Researcher: The site has an unusual landmark, a cysteine that closes the target chain. The protein is a DUF1963 domain-containing protein from Streptomyces, possibly just one domain of it, and the design is an 85-residue minibinder.

Target sequence: MPSRDAGRTLSVTDGTIAAMTPIDEQLVRATAAEHGVPGPVAQEFIARSRPCVHLVPYDEVPLSRRENARPAARTGGLPALPDGTDRPRHGGPLVLSVDCAMLPREVLDIELPADGHLLFFTEIEYEPDSSVVLHVPAGVPTTEHSATYELDGDTVRATVYEPRSLYPLTGQTCRSDWREAPATRAFLAGDAGVAGQEGAGGTTAEDVLDNFERAVLDALCGGTRPGVGVQLGGFSDPWDMAPDEGDLVLLAQMAGQAIDHDVFTMNLIVGTRTDIAARKYAALRFEQQC

Starting binder: GDDDDPDDPDSPKGRKKRTKAQVKIIKHVLDLIAERNAYPEGSREWEEYREMAIEAIQNSIAELKKIGGAEKAIEFLRSKLAELQ

Backbone model:
Amino acid sequence: MPSRDAGRTLSVTDGTIAAMTPIDEQLVRATAAEHGVPGPVAQEFIARSRPCVHLVPYDEVPLSRRENARPAARTGGLPALPDGTDRPRHGGPLVLSVDCAMLPREVLDIELPADGHLLFFTEIEYEPDSSVVLHVPAGVPTTEHSATYELDGDTVRATVYEPRSLYPLTGQTCRSDWREAPATRAFLAGDAGVAGQEGAGGTTAEDVLDNFERAVLDALCGGTRPGVGVQLGGFSDPWDMAPDEGDLVLLAQMAGQAIDHDVFTMNLIVGTRTDIAARKYAALRFEQQC
Amino acid sequence: GDDDDPDDPDSPKGRKKRTKAQVKIIKHVLDLIAERNAYPEGSREWEEYREMAIEAIQNSIAELKKIGGAEKAIEFLRSKLAELQ
Repeated sequence: MPSRDAGRTLSVTDGTIAAMTPIDEQLVRATAAEHGVPGPVAQEFIARSRPCVHLVPYDEVPLSRRENARPAARTGGLPALPDGTDRPRHGGPLVLSVDCAMLPREVLDIELPADGHLLFFTEIEYEPDSSVVLHVPAGVPTTEHSATYELDGDTVRATVYEPRSLYPLTGQTCRSDWREAPATRAFLAGDAGVAGQEGAGGTTAEDVLDNFERAVLDALCGGTRPGVGVQLGGFSDPWDMAPDEGDLVLLAQMAGQAIDHDVFTMNLIVGTRTDIAARKYAALRFEQQC
Repeated sequence: GDDDDPDDPDSPKGRKKRTKAQVKIIKHVLDLIAERNAYPEGSREWEEYREMAIEAIQNSIAELKKIGGAEKAIEFLRSKLAELQ
């Protein structure tokens, strides 16, 4: 079994081996010291962190990162597909298109295509079985498909969500069970949780960790991390049990409200790193949560 | 795999079964609200569907709590309940 030290960069000098971008350990440790979080606890956080790319509306890009921000994705709209390629029969409406060349994909610990577009056909409105991911190669001619089309002799009208540009914002996520790790449990069970004796306004060990986690994740996003929305890689923000467990990792998270503000679902696409790297998108699992 | 047992509520199939139950409940409420919106505000039919939607939301919140894992849907339904009253 390969090492789960996914944050280490391989030593190959020519860059031909895809390297997982290291977690910003220095920032985590500095923030931990600032918040009174012991080094072993910071290490538990680091060990359970994964890089991600948030895809956010322009007004959610921190000011520090706006000057050169360029879109990498679009919600909604109509699909542009190669000649001879039909809409997926069982995928639902187009909800997200990702321009892979515009992603900072080297920061991720999953392997995405270097170029072309990832199209997400997903029924976000309360149909938990319907999602298809397609990769459209760069350089092939495409035609935009109408929302109205023929399927098995019937005229079908796909839902068309309002198109909105999304901007890439690199960040990190931490698995929620980091609070169950040995050093973290010891901190929570120790003297910090008895804080009434310390006179710090009743700040508990739990509050300390909450403040630390928020501060780290904000800083990694350039000031304030975005709300839960569209995310590639990292750990999911599940509303129920996380489907990204064991060998399954998150390809994409799409909160329905990020596509259409009246849609209250969480849509999660997970698979193995091997299947994602091989672009075996038909092997991925889709889970919708309410 | 072995994690596909639908009788295990924590397995992938068990979670999908739970989501399908939640979806059915939520869709029923949304359909009633859509029916109300098809009639002029204040008409008899509009008032009838409003009352049906209110009752359905209240029953749905109770049922979603029994199923579990639907805290966001419950928040949404409470917001809709407030709008209807």

How do they fit together?

Modeller: All structures and outcomes here are computed predictions, and real binding may differ. The binder's first helix lies along the target's Tyr126, Pro128 and Asp129 and its chain end, Glu287 to Cys290. It also reaches a target loop bearing Trp239, Asp240 and Met241. The binder's third helix meets Trp239, Phe264 and Cys290.

Researcher: What does K16E/E71D do to the binder?

Modeller: Computed binding stays about level. Lys16, in the first helix, forms a salt bridge with the target's Asp129, whereas glutamate puts a like charge beside it. In the third helix, Glu71 only grazes the target's Cys290, and the shorter aspartate has no lasting contact. Tolerating a charge reversal suggests that this bridge contributes little. The starting design remains the current lead.

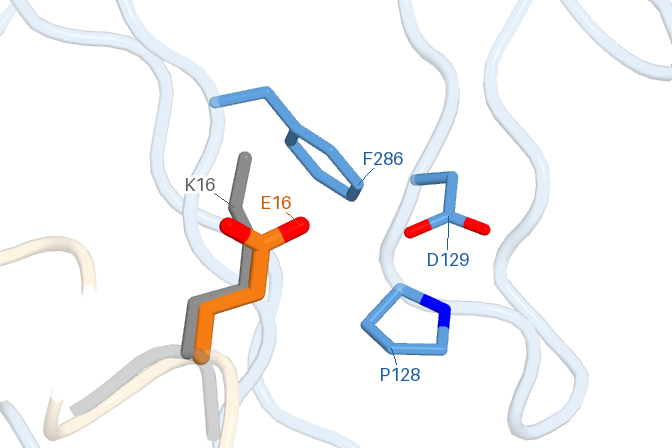
K16E is shown near Pro128, Asp129 and Phe286, with the old side chain gray, the new one orange and target residues blue. Only one of the repeated predictions is pictured each time, with dashes for its possible hydrogen bonds; some don't hold up in repeat predictions, and the text doesn't count them.

Researcher: How does D10N/G69R fare?

Modeller: The predicted effect is strongly positive, and this mutant becomes the current lead. Both positions are in binder loops. Asn10 rests against the target's Met241, as the aspartate does. Gly69 merely brushes Trp239, Asp240 and Cys290, but arginine lies against Asp240 and Met241 and makes a salt bridge with Asp240. The binder's Lys72 also gains contact with the target's Phe264. Arginine, a long stem with a positive tip, plausibly suits an acid next to a methionine, though this pair alone cannot tell us which mutation matters.

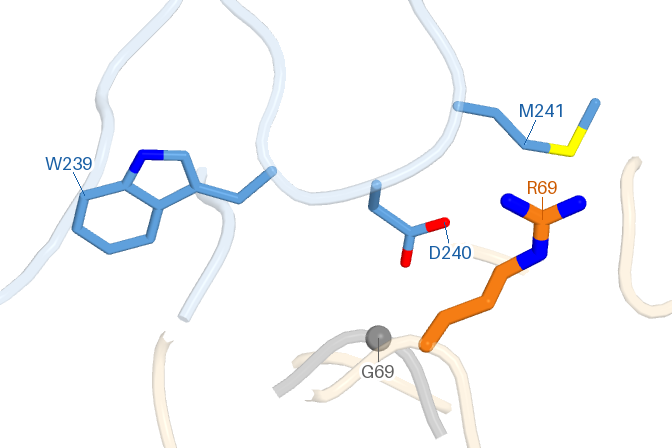
G69R is shown with the target's Trp239, Asp240 and Met241.

Researcher: What about R18E/R69F?

Modeller: Computed binding goes down sharply, and neither mutation is kept. In the current lead, Arg18 of the first helix and Arg69 both form salt bridges with the target's Asp240. The mutant cannot be placed on the target reliably, so I can't describe its contacts. Replacing those positive charges with an acid and an uncharged ring probably leaves Asp240 poorly matched, but their separate costs are unknown.

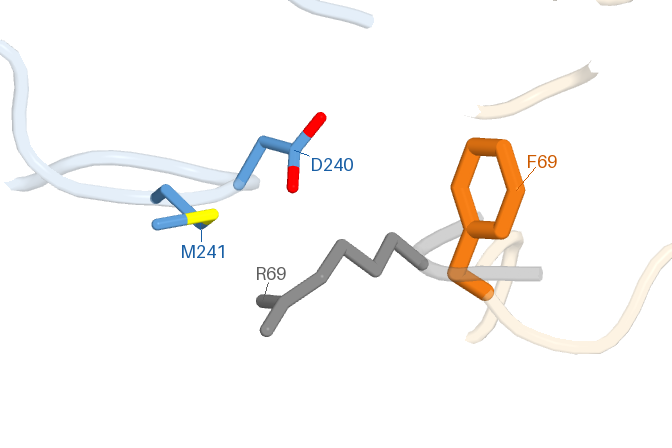
R69F is shown with the target's Asp240 and Met241.

Researcher: And R69I on its own?

Modeller: The predicted effect is negative, so Arg69 stays. Isoleucine holds no stable contact with the target, giving up both the Asp240 salt bridge and the packing against Asp240 and Met241. This single mutation shows that the side chain here matters in the model. A short, branched hydrocarbon seems to lack the necessary reach and charge.

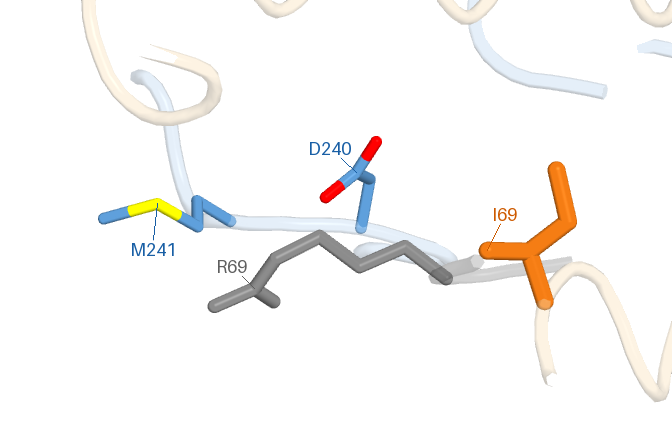
R69I is shown beside the target's Asp240 and Met241.

Researcher: What happens with Q22K?

Modeller: Computed binding goes up, and Lys22 joins Asn10 and Arg69 in the current lead. Gln22, in the first helix, makes only glancing contact with the target's Cys290. Lysine packs against that residue, hydrogen-bonds to its backbone and forms a salt bridge with Asp240. Its flexible chain and charged amine apparently let it link the target's loop and chain end. Elsewhere, the binder's Thr19 picks up Gln289, while Ile26 and Leu30 lose contact with Tyr126, so that packing can evidently be traded away.

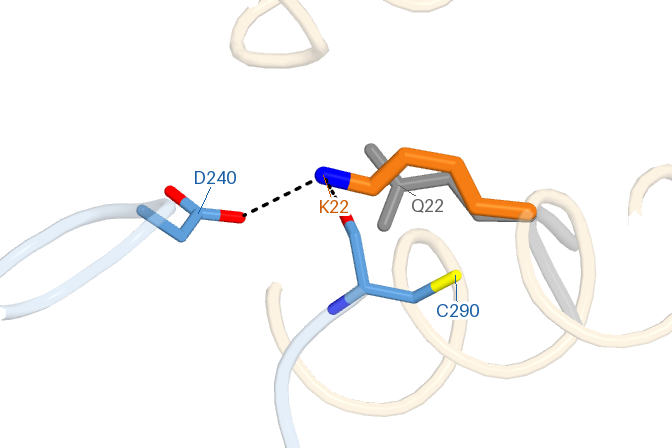
Q22K is shown with the target's Asp240 and Cys290.

Researcher: Does K16Q make a difference?

Modeller: The predicted effect is neutral, and the current lead keeps its lysine. By now Lys16 simply leans on the target's Asp129, without a salt bridge, and glutamine hardly reaches it. Together with the earlier glutamate, this suggests that position 16 has little need of a positive charge.

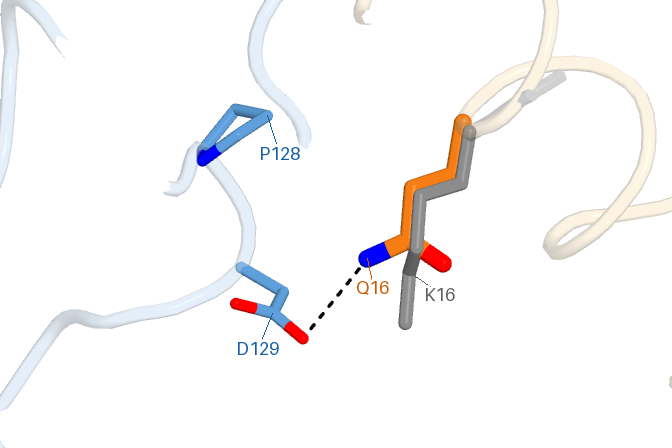
K16Q is shown near the target's Pro128 and Asp129.

Researcher: How about R15L/K20E?

Modeller: Computed binding goes down, so both first-helix residues stay as they are. Arg15 packs against the target's Met241 and Glu287 and forms a salt bridge with Glu287, despite the like charge of Arg285 nearby. Leucine touches Asp240 and Met241 but loses Glu287. Lys20 rests on the target's Pro128, whereas glutamate finds no regular partner. The binder's Thr19 also stops packing against Gln288. Making the helix less positive may be costly on this acidic surface, although either mutation could be responsible.

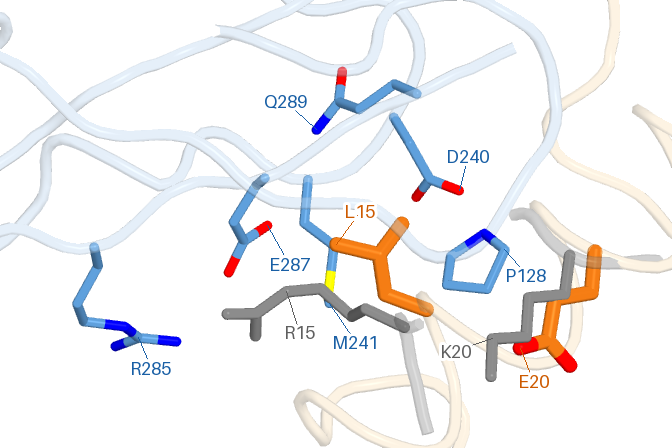
R15L/K20E is shown among the target's Pro128, Asp240, Met241, Arg285, Glu287 and Gln289.

Researcher: What comes of T19L/R69M?

Modeller: This pair has a negative predicted effect and is set aside. Thr19, in the first helix, hydrogen-bonds to the backbone of the target's Gln288 and packs against Gln288 and Gln289. Leucine keeps the packing and adds Cys290, but it has no hydroxyl and the hydrogen bond disappears. Met69 still touches Asp240, without the salt bridge or the Met241 contact, and the binder's Arg15 no longer packs on Glu287. Greasy contact seems a poor substitute for these polar links, though the loss can't be assigned to one position.

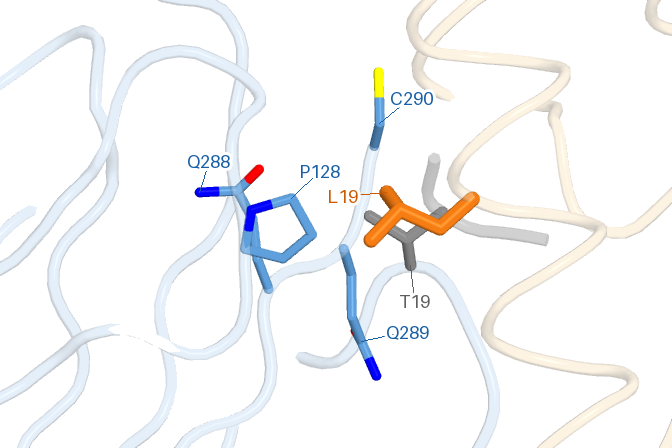
T19L is shown with the target's Pro128, Gln288, Gln289 and Cys290.

Researcher: And K22N/R69K?

Modeller: Down goes computed binding, leaving the current lead in place. Asn22 preserves the packing and backbone hydrogen bond at the target's Cys290, but loses the salt bridge to Asp240. Lys69 touches Asp240 without forming a bridge either, and it lets go of Met241. A positive charge at 69 therefore doesn't guarantee the pairing, and arginine's longer reach and broad tip may be what secures it. With both positions changed, that remains an inference.

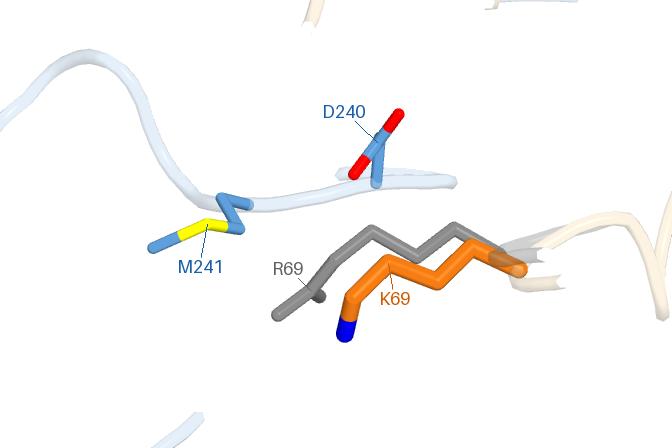
R69K is shown beside the target's Asp240 and Met241.

Researcher: What does V23M/I26A give?

Modeller: A negative predicted effect, so neither is adopted. Val23 and Ile26, about a turn apart in the first helix, both pack against the target's Cys290. Methionine keeps that contact and extends to Tyr126, while alanine falls out of contact, and Thr19 loses its packing on Gln288. Trimming the isoleucine may leave Cys290 less well enclosed, or the longer methionine may shift the helix.

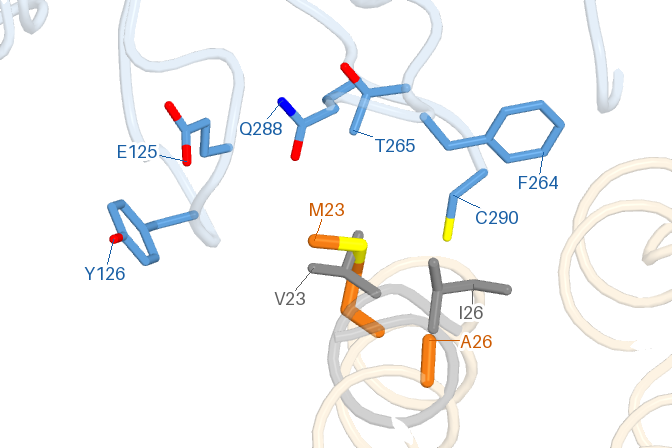
V23M/I26A is shown among the target's Glu125, Tyr126, Phe264, Thr265, Gln288 and Cys290.

Researcher: How does F76I compare?

Modeller: Computed binding is essentially unchanged, and Phe76 stays. Either side chain packs from the third helix against the target's Phe264, suggesting that a hydrophobic partner there need not be aromatic. Other contacts rearrange: the binder's Arg15 and Lys20 gain salt bridges with Glu245 and Asp129 respectively, Ile26 regains Tyr126, and Thr19 loses packing on Gln288. Those additions bring no net predicted gain.

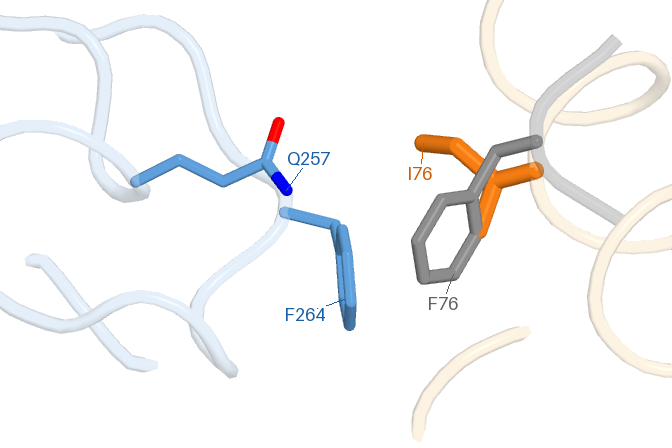
F76I is shown with the target's Gln257 and Phe264.

Researcher: What about K72E?

Modeller: The predicted effect is neutral, so the current lead stands. Lys72, in the third helix, lies against the target's Trp239, and glutamate does likewise. Since opposite charges perform alike, the contact probably depends on the carbon stem more than the tip.

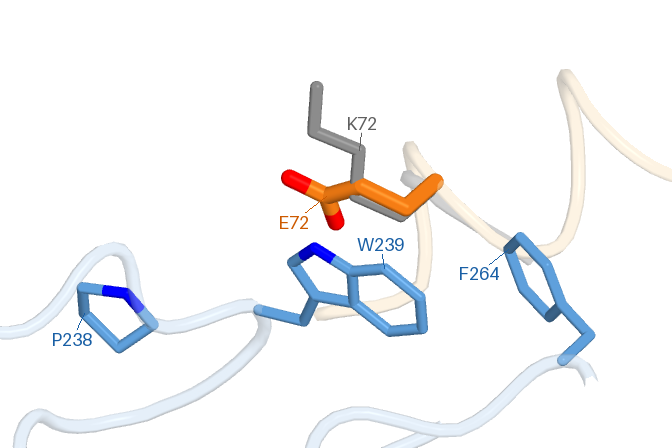
K72E is shown near the target's Pro238, Trp239 and Phe264.

Researcher: And R15V/T19L?

Modeller: Computed binding goes down, and the mutant is dropped. Val15 only skims the target's Met241 and Glu287, with no salt bridge. Leu19 packs against Pro128, Gln288 and Gln289 but again lacks the backbone hydrogen bond. This fits the earlier mutants at these positions, although neither position is ever changed alone.

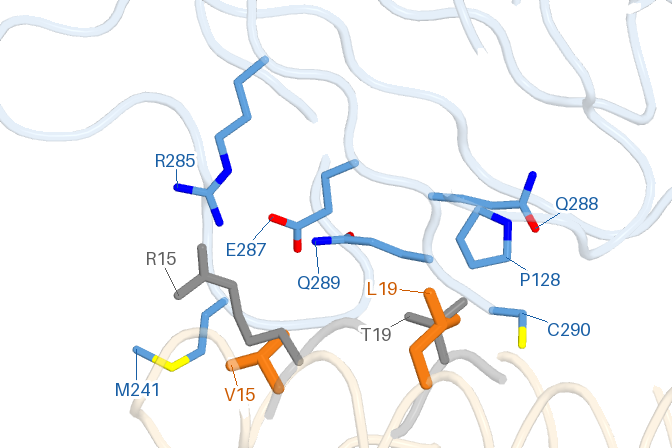
R15V/T19L is shown with the target's Pro128, Met241, Arg285, Glu287, Gln288, Gln289 and Cys290.

Researcher: What does K72R do?

Modeller: Computed binding holds steady, and Lys72 is retained. Arginine rests on the target's Trp239 just as lysine and glutamate do, again suggesting that the end group matters little here.

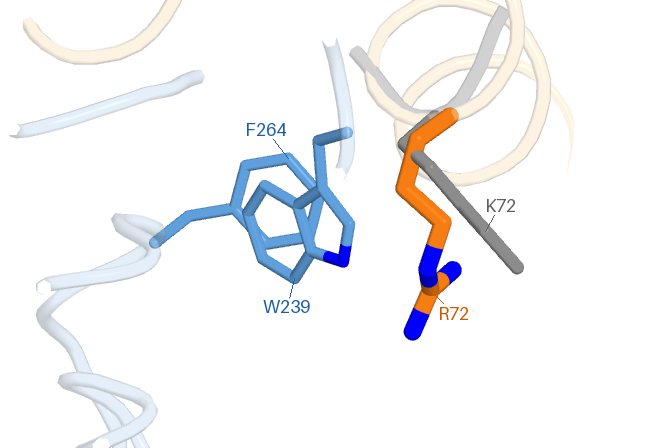
K72R is shown with the target's Trp239 and Phe264.

Researcher: Which design is best overall?

Modeller: It is D10N/Q22K/G69R, with computed binding far above that of the start and a confidently predicted interface.

Final binder: GDDDDPDDPNSPKGRKKRTKAKVKIIKHVLDLIAERNAYPEGSREWEEYREMAIEAIQNSIAELKKIGRAEKAIEFLRSKLAELQ

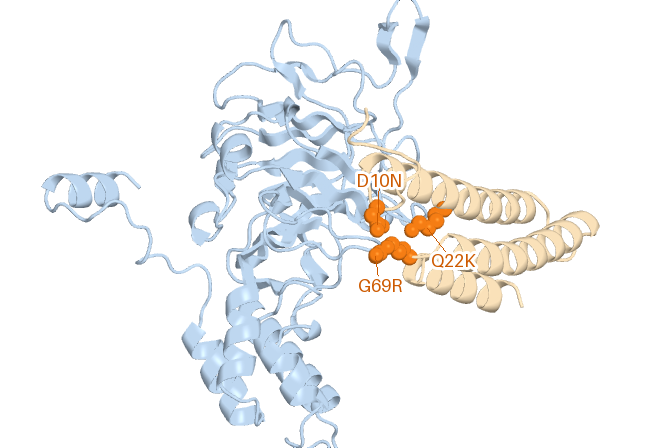
The whole final complex is shown with the target pale blue, the binder pale orange and the side chains that differ from the start as orange spheres.

Researcher: So what does this target want from a binder?

Modeller: Above all, the predictions favor long, positive side chains around the target's Asp240. Arg69 and Lys22 have the most direct support, with Arg69 also covering Met241 and Lys22 also holding the Cys290 backbone. Arg18 joins them at Asp240, though its evidence comes from a paired mutation.

With the same caveat, they favor Arg15 against Glu287, Lys20 by Pro128, the small hydroxyl-bearing Thr19 at the Gln288 backbone, and branched hydrophobic residues at 23 and 26 around Cys290. Positions 16 and 72 tolerate different charges, and 76 accepts either phenylalanine or isoleucine against Phe264.

The predictions argue against removing positive charge near Asp240, exchanging salt bridges or backbone hydrogen bonds for hydrophobic contact, and assuming that lysine can stand in for Arg69.